The target is an SSCRP protein from leotiomyceta.

Target sequence: MQIKGVLFTLPFLSAVLASPAPAPVPAPVPASVPIGYGQQLQNGDQANHWVVWIEGQSACPKSITLSKLTESPCNIDFSFNGGTYHLADCGSDNEPRSVVQNGGGSKSCSRDNRKITCHNSIHDIVKHGKCT

Starting minibinder sequence: LSLDLRSMTEEEFEELFRNSPGRDEEIVARFQEVRRELDASLPRGSDDYDGPLSDADYYLYRYADLFLMRIARRRAA

Predicted complex (target, then binder):
Amino acid sequence: MQIKGVLFTLPFLSAVLASPAPAPVPAPVPASVPIGYGQQLQNGDQANHWVVWIEGQSACPKSITLSKLTESPCNIDFSFNGGTYHLADCGSDNEPRSVVQNGGGSKSCSRDNRKITCHNSIHDIVKHGKCT
Amino acid sequence: LSLDLRSMTEEEFEELFRNSPGRDEEIVARFQEVRRELDASLPRGSDDYDGPLSDADYYLYRYADLFLMRIARRRAA
């Protein structure tokens, strides 16, 4: 026996018109890590880049390369420990002044001038600072 | 008022940057020469090294970048 065409599925239409389920709660943002940042050396031109790493760990094996030194390193996403970040508040000197965790908060950066010589890389690093 | 790149203040580096447009390549070459001397004085004997920089030595690297940025902007124009 066929279901009556005119009355068919009205109960289904009511289910569709029910109040929408609440939007899924976003996953918790991973705990932020402290960020070290600086510049590459050893290429005598624009091949050198801005770099970031987890502050407190060695930058030489585990740094992430951003823009060339002649370009802003701000607003370029990078990831550590499942969190996504970008440097922020760059001026005309391209110096970042904060770091933002996407979906989280921000931290101010402070100067911490160091020379980092990398044995297994063609680039040494001059640390500018850290964002903690 | 020092002409020794390793003993200059930030203000002296800034004045050099402001007052030397058109000499950027010459100045970068000088910065690279002084940087080689600095690199030769750093400790060697481990795989990696990480040590502090004086303010003057940090500004030496930093202002070399500012001159390179000005060169790059001029060449892109």
């Amino acid at each position: 026996m066929q279901i009556k065409g005119v009355l068919f599925t009205l109960p289904f239409l009511s289910a569709v018109l029910a109040s929408p389920a609440p939007a899924p709660v976003p996953a918790p943002v991973p705990a932020s890590v402290p960020i070290g940042y600086g510049q590459q050396l050893q290429n005598g031109d624009q091949a050198n880049h801005w770099v970031v790493w987890i502050e407190g760990q060695s930058a030489c094996p585990k740094s992430i390369t951003l823009s060339k030194l002649t370009e802003s390193p701000c607003n370029i996403d990078f990831s550590f420990n499942g969190g996504t970040y970008h440097l922020a508040d760059c001026g005309s000197d391209n110096e970042p002044r904060s770091v933002v965790q996407n979906g989280g908060g921000s931290k101010s950066c402070s100067r911490d001038n160091r020379k980092i010589t990398c044995h297994n890389s063609i680039h040494d690093i001059v640390k500018h600072g850290k964002c903690t | 008022l020092s002409l020794d790149l390793r003993s200059m203040t930030e203000e002296e580096f800034e004045e050099l940057f402001r007052n030397s447009p058109g000499r950027d390549e010459e100045i970068v070459a000088r910065f690279q020469e002084v940087r080689r001397e600095l690199d030769a004085s750093l400790p060697r004997g481990s795989d990696d090294y990480d040590g502090p920089l004086s303010d003057a030595d940090y500004y030496l690297y930093r202002y070399a970048d500012l001159f390179l940025m000005r060169i790059a902007r001029r060449r892109a124009a």

All structures and binding outcomes described here are computational predictions, not experimental measurements.

## Design 1

In the model, G51M+P52A+D55E left the binder far worse at binding than the starting design, which remained the reference. In the binder's short strand, Gly51 had paired backbone to backbone with target Lys115, beside the lightly engaged Pro52, while Asp55 in helix 3 formed a salt bridge with target Arg111. Methionine may have crowded the strand pairing, but the variant could not be placed reliably, and no single change can be blamed.

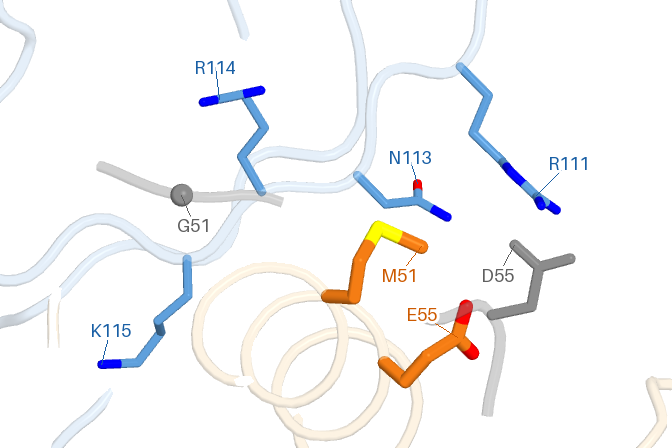
G51M and D55E near target Arg111, Asn113, Arg114 and Lys115, with the variant laid onto the earlier pose (old side chains gray, new ones orange, target residues blue). Each close-up shows one of several predicted models, with close polar atoms joined by dashes; only those that persist from model to model count as bonds in the text.

## Design 2

With P52I, predicted binding appeared unaffected, and the change was not kept. Like the proline, binder Ile52 only grazed target Asn113 and Arg114, so the proline ring seemed dispensable.

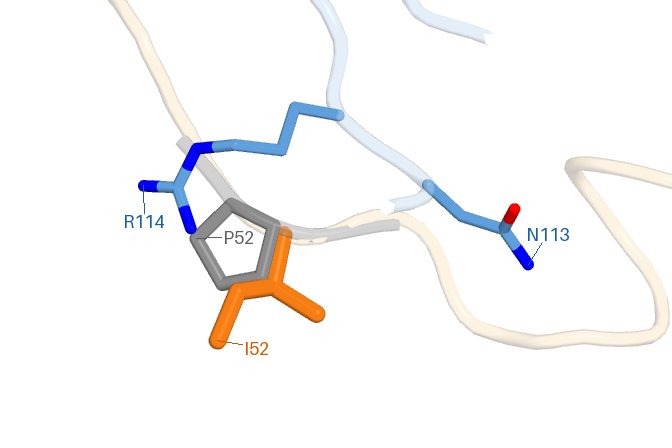
P52I beside target Asn113 and Arg114.

## Design 3

R44K+L53A+D55E yielded a far looser predicted binder, with no dependable pose. Binder Arg44, in a loop, had merely brushed target Thr117, and Asp55 had paired with target Arg111. Leu53, just past the binder's strand, had lain against target Asn113, Arg114 and Lys115, with a backbone hydrogen bond to Asn113. Alanine would give up most of that packing, making it a plausible but unproven culprit.

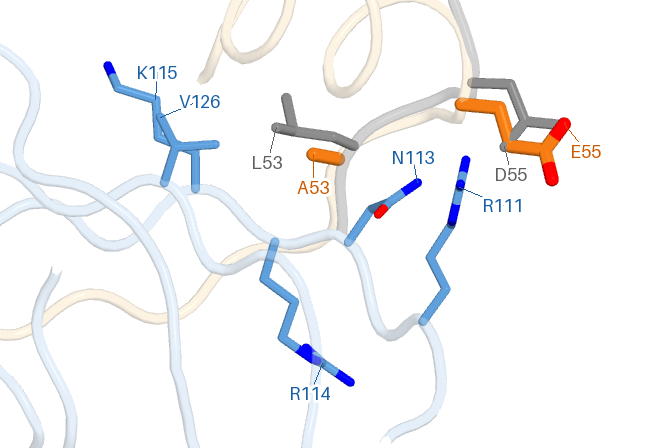
L53A and D55E with target Arg111, Asn113, Arg114, Lys115 and Val126.

## Design 4

The computed outcome of L53N+Y59L+A72G was a large loss, and the binder's placement was again uncertain. Asparagine put a polar group where binder Leu53 had packed. In helix 3, leucine could not replace the hydrogen bond from Tyr59 to target Arg111, and glycine at position 72, at the fringe near target Thr70, may have loosened the helix. Any of these could have contributed.

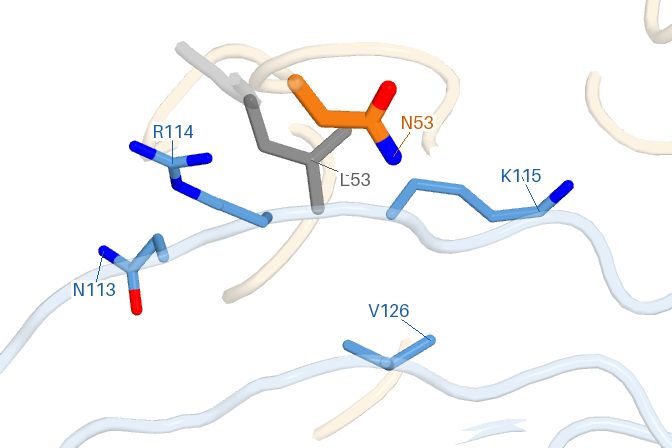
L53N among target Asn113, Arg114, Lys115 and Val126.

## Design 5

With R35Y+L53E+Y58K, the model suggested that binding should weaken sharply, and it offered no convincing pose. Binder Arg35, in helix 2, had made only slight contact with target Leu41 and Gln42. The other changes put charges on well-packed positions: Leu53, and Tyr58 in helix 3, which had rested on target Asn113, Val126 and His128 and hydrogen-bonded to that histidine. Burying charge there was probably costly.

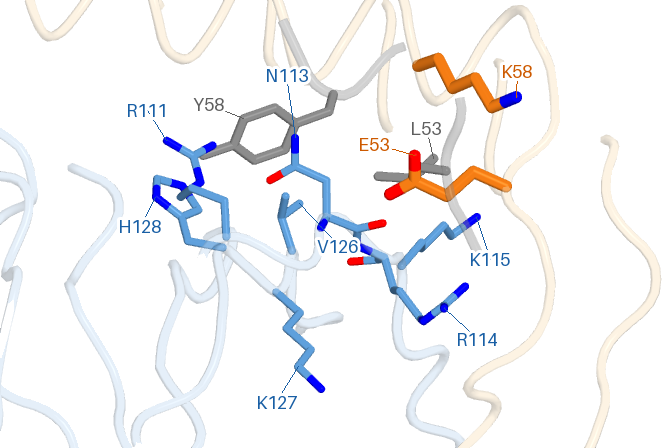
L53E and Y58K with target Arg111, Asn113, Arg114, Lys115, Val126, Lys127 and His128.

## Design 6

Checked in silico, L53Q looked like a major downgrade. This change alone was enough to leave the complex without a trustworthy pose. Glutamine is close to leucine in size, so I inferred that binder position 53 needed a nonpolar surface against target Asn113 and the aliphatic stems of Arg114 and Lys115.

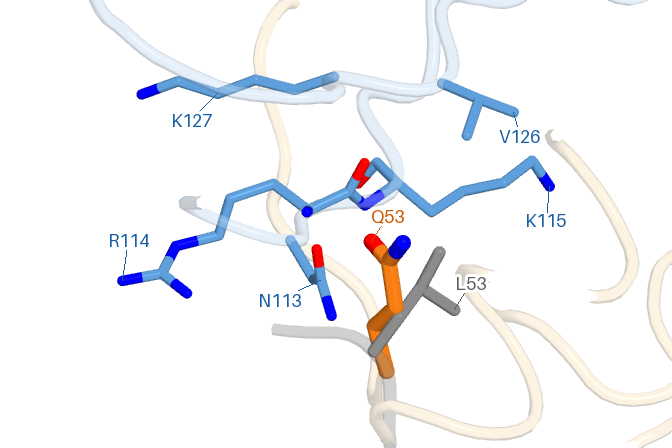
L53Q among target Asn113, Arg114, Lys115, Val126 and Lys127.

## Design 7

In the model, L53F left the binder far worse at binding. Binder Phe53 kept leucine's packing partners and also reached target Val126, but lost the backbone hydrogen bond to Asn113. The strand pairing slipped too: binder Asp48 replaced Tyr49 opposite target Thr117, and binder Asp50 paired with target Lys115. Hydrophobicity was apparently not enough, and the larger ring seemed to push the strand out of register. The starting design was still the reference.

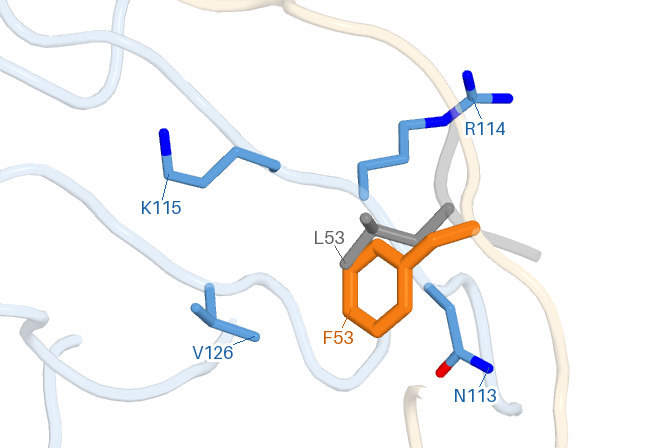
L53F among target Asn113, Arg114, Lys115 and Val126.

## Design 8

With R73E, predicted binding appeared enhanced, and this design became the reference. Near the end of helix 3, binder Arg73 had only skimmed target Ser92 and Asn94, whereas Glu73 packed against target Thr70 and hydrogen-bonded to it. Binder Asp65 and Met69 also gained packing on target Leu41 and Asn48, respectively. A carboxylate is a good partner for a threonine hydroxyl, and it may have helped seat this end of the helix.

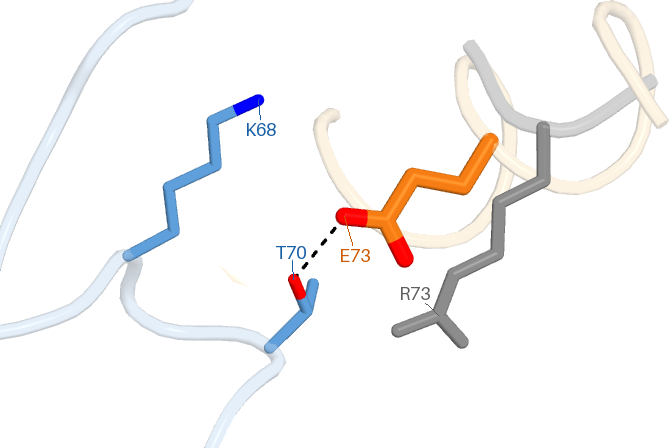
R73E near target Lys68 and Thr70, with the old binder laid onto the new pose.

## Design 9

D55E yielded a predicted binder equivalent to the reference and was not kept. Binder Glu55 lost the salt bridge to target Arg111 and only brushed Asn113. That bridge therefore seemed to contribute little, which pointed to the accompanying changes as the likelier causes of the losses in designs 1 and 3.

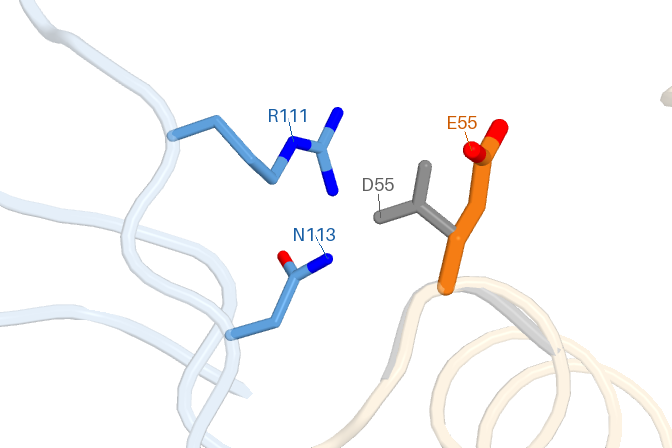
D55E near target Arg111 and Asn113.

## Design 10

The computed outcome of P52M+R62K+E73I was a large loss, with no reliable pose. Binder Arg62, in helix 3, had formed a salt bridge with target Glu95 and packed on His128; lysine keeps the charge but lacks the flat guanidinium group. Isoleucine could not make Glu73's side-chain hydrogen bond to target Thr70. Since binder position 52 had tolerated isoleucine, I suspected the helix changes more than the methionine, though none was tested alone.

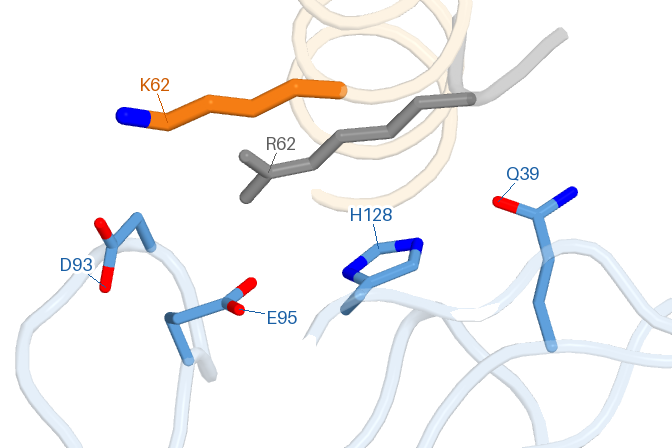
R62K with target Gln39, Asp93, Glu95 and His128.

## Design 11

With Y58I, the model indicated that binding should weaken. Binder Ile58 still packed on target Asn113 and His128, but lost the tyrosine's contact with Val126 and its hydrogen bond to His128. Farther off, binder Asp48 left target Cys60 and paired with Thr117. Either the ring or its hydroxyl could have mattered, and the reference kept its tyrosine.

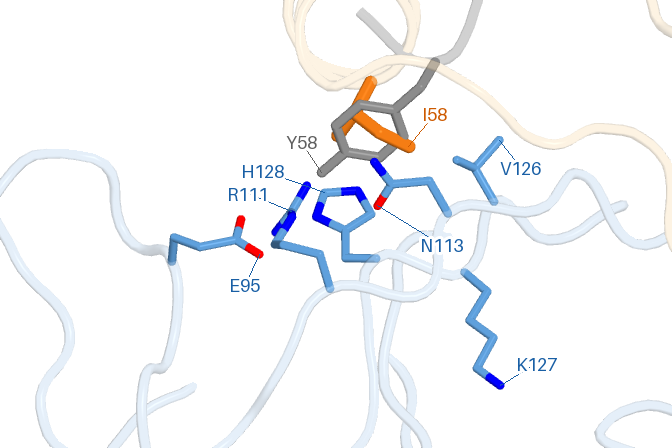
Y58I with target Glu95, Arg111, Asn113, Val126, Lys127 and His128.

## Design 12

Checked in silico, D50W+Y61E+D65W looked like a severe downgrade, and its pose was unresolved. In the binder's strand, tryptophan removed the charge with which Asp50 had bridged to target Arg114. In helix 3, glutamate replaced the Tyr61 ring that had covered target Leu41, Lys115 and Val126, a largely nonpolar patch. Tryptophan also added bulk where binder Asp65 had fitted against target Leu41, Gln42 and Asn48. Each could plausibly have done harm.

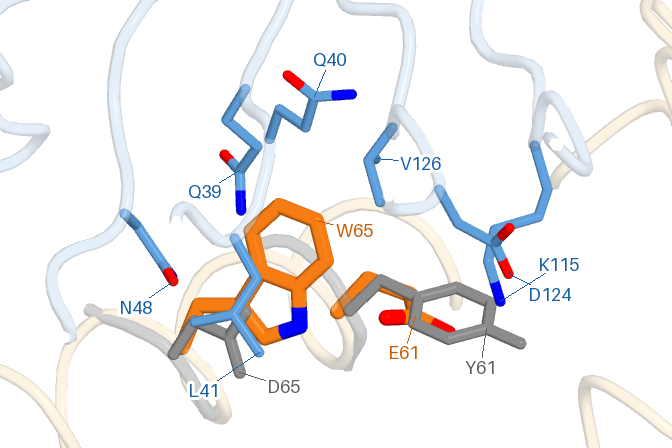
D65W and Y61E with target Gln39, Gln40, Leu41, Asn48, Lys115, Asp124 and Val126.

## Design 13

In the model, E10L+R35M+Y49K left the binder far worse at binding. In helix 1, Leu10 lost the glutamate's contact with target Asp93. Binder Met35 still packed on target Leu41 but lacked the arginine's hydrogen bond to the Gln42 backbone. Binder Lys49 lost the tyrosine's packing on target Lys115 and Thr117 and its backbone pairing with Thr117, and neighboring Asp50 lost its backbone hydrogen bond to target Arg114. Adding positive charge beside this basic target strand may have frayed the pairing, though its effect was not isolated.

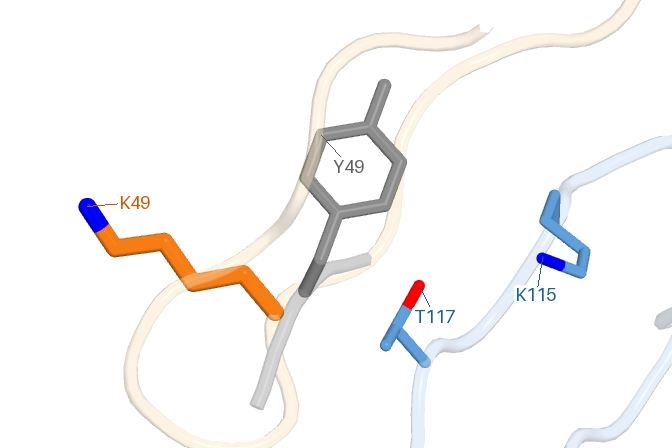
Y49K beside target Lys115 and Thr117.

## Design 14

With E10F+D55S+L68K, predicted binding appeared enhanced, and all three changes entered the reference. Binder Phe10 packed on target Ser92 and Asp93, removing a close approach of like charges. Ser55 gave up the apparently dispensable bridge to target Arg111. In helix 3, Leu68 had hardly reached target Gln42, whereas Lys68 formed a salt bridge with target Asp45 and a hydrogen bond to the Gly44 backbone. Lysine suited that acidic loop, but the gain could only be assigned to the set.

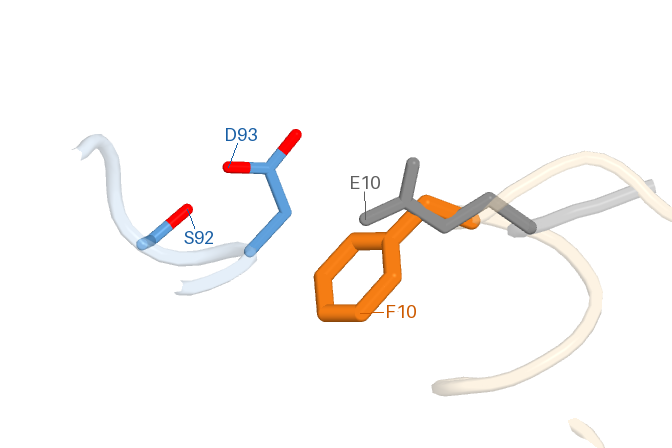
E10F beside target Ser92 and Asp93.

## Design 15

Y58F yielded a predicted binder on a par with the reference and was not adopted. Binder Phe58 lost the hydrogen bond to target His128 and the contact with Arg111, but still covered Asn113, Val126 and His128. Set against the isoleucine result, this suggested that the aromatic ring mattered and the hydroxyl did not.

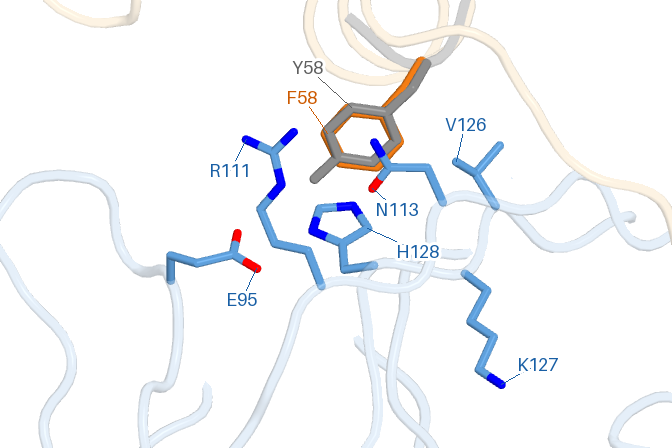
Y58F with target Glu95, Arg111, Asn113, Val126, Lys127 and His128.

## Design 16

The computed outcome of F10E+Y58F+D65G was an improvement, making this the reference. Binder Glu10 returned to its like-charge position near target Asp93, and Phe58 packed on target Arg111, Asn113, Val126 and His128. Binder Asp65 had hydrogen-bonded to target Gln42 and Asn48, while Gly65 bonded to Asn48 through its backbone. The contacts did not readily explain the gain. With Y58F neutral alone, glycine may have let helix 3 settle closer, but that remained a guess.

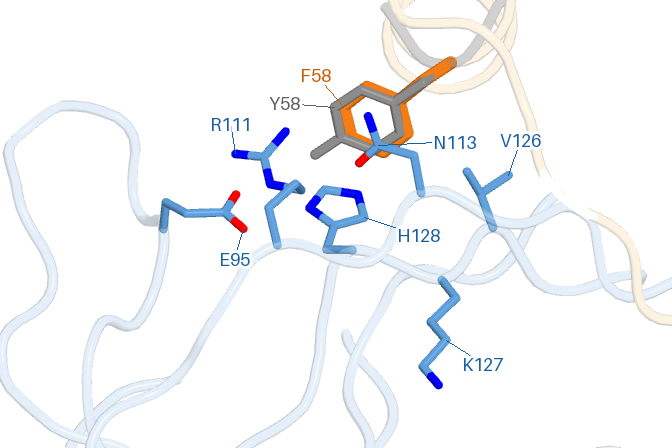
Y58F among target Glu95, Arg111, Asn113, Val126, Lys127 and His128.

## Design 17

With R35K+D50G+L66F, the model suggested that binding should weaken greatly, and the reference stood. Binder Lys35 kept its packing on target Leu41, but lost the arginine's hydrogen bonds to Gln42 and Asn43 and sat near the like-charged Lys115. Binder Gly50 retained the backbone bond to target Arg114, but not the salt bridge or the packing on Arg114 and Ile116. In helix 3, Phe66 touched target Leu69 but no longer Thr70. The loss may have been spread over all three sites.

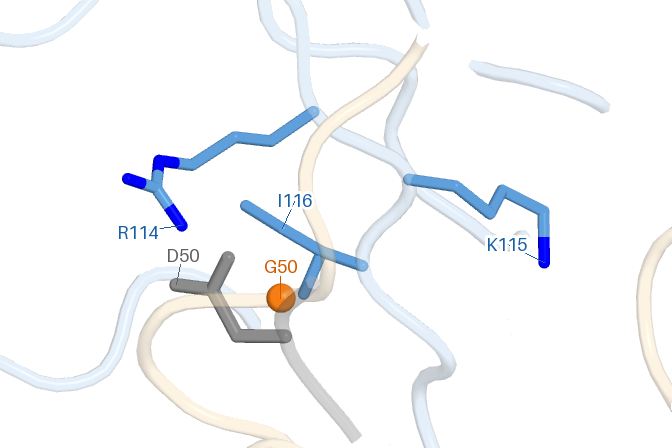
D50G beside target Arg114, Lys115 and Ile116.

## What the predictions favor

Design 16 was the best overall, with a confidently modelled interface and far better predicted binding than the start. It carried D55S+Y58F+D65G+L68K+R73E.

Final sequence: LSLDLRSMTEEEFEELFRNSPGRDEEIVARFQEVRRELDASLPRGSDDYDGPLSSADFYLYRYAGLFKMRIAERRAA

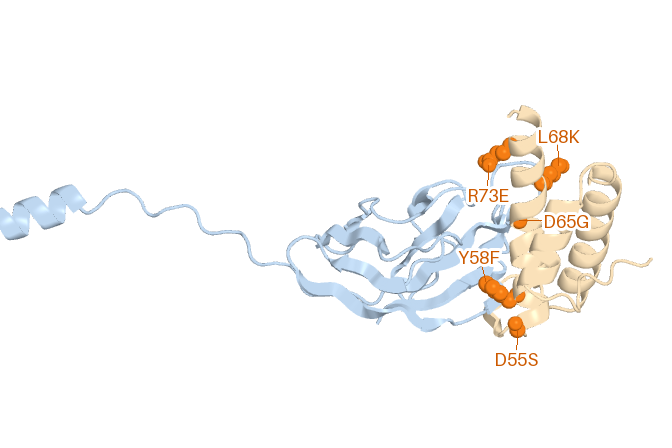
The final complex, with the target pale blue, the binder pale orange and side chains that differ from the start shown as orange spheres.

The predictions favor a binder that pairs in register with the target strand from Asn113 to Thr117, using Tyr49, Asp50, Gly51 and Leu53. The clearest preference is for a medium-sized aliphatic side chain at position 53, where both glutamine and phenylalanine were very costly alone. An aromatic at 49, an acid at 50 facing target Arg114, and glycine at 51 also seem worth keeping, though they were changed only in combinations.

On binder helix 3, the models favor an aromatic ring at 58 over target Val126 and His128, and an acid at 73 to meet target Thr70. With less direct support, they favor Tyr61 on target Leu41 and Val126, Arg62 toward target Asp93 and His128, a small residue at 65, Leu66 and Met69 against target Thr70, and Lys68 opposite target Asp45. Binder Arg35 adds hydrogen bonds around target Gln42 from helix 2.

Binder positions 52 and 55 appear to allow some freedom. The changes to avoid, on these predictions, are polar or bulky residues at 53, loss of the ring at 58, and probably anything that disturbs the strand pairing.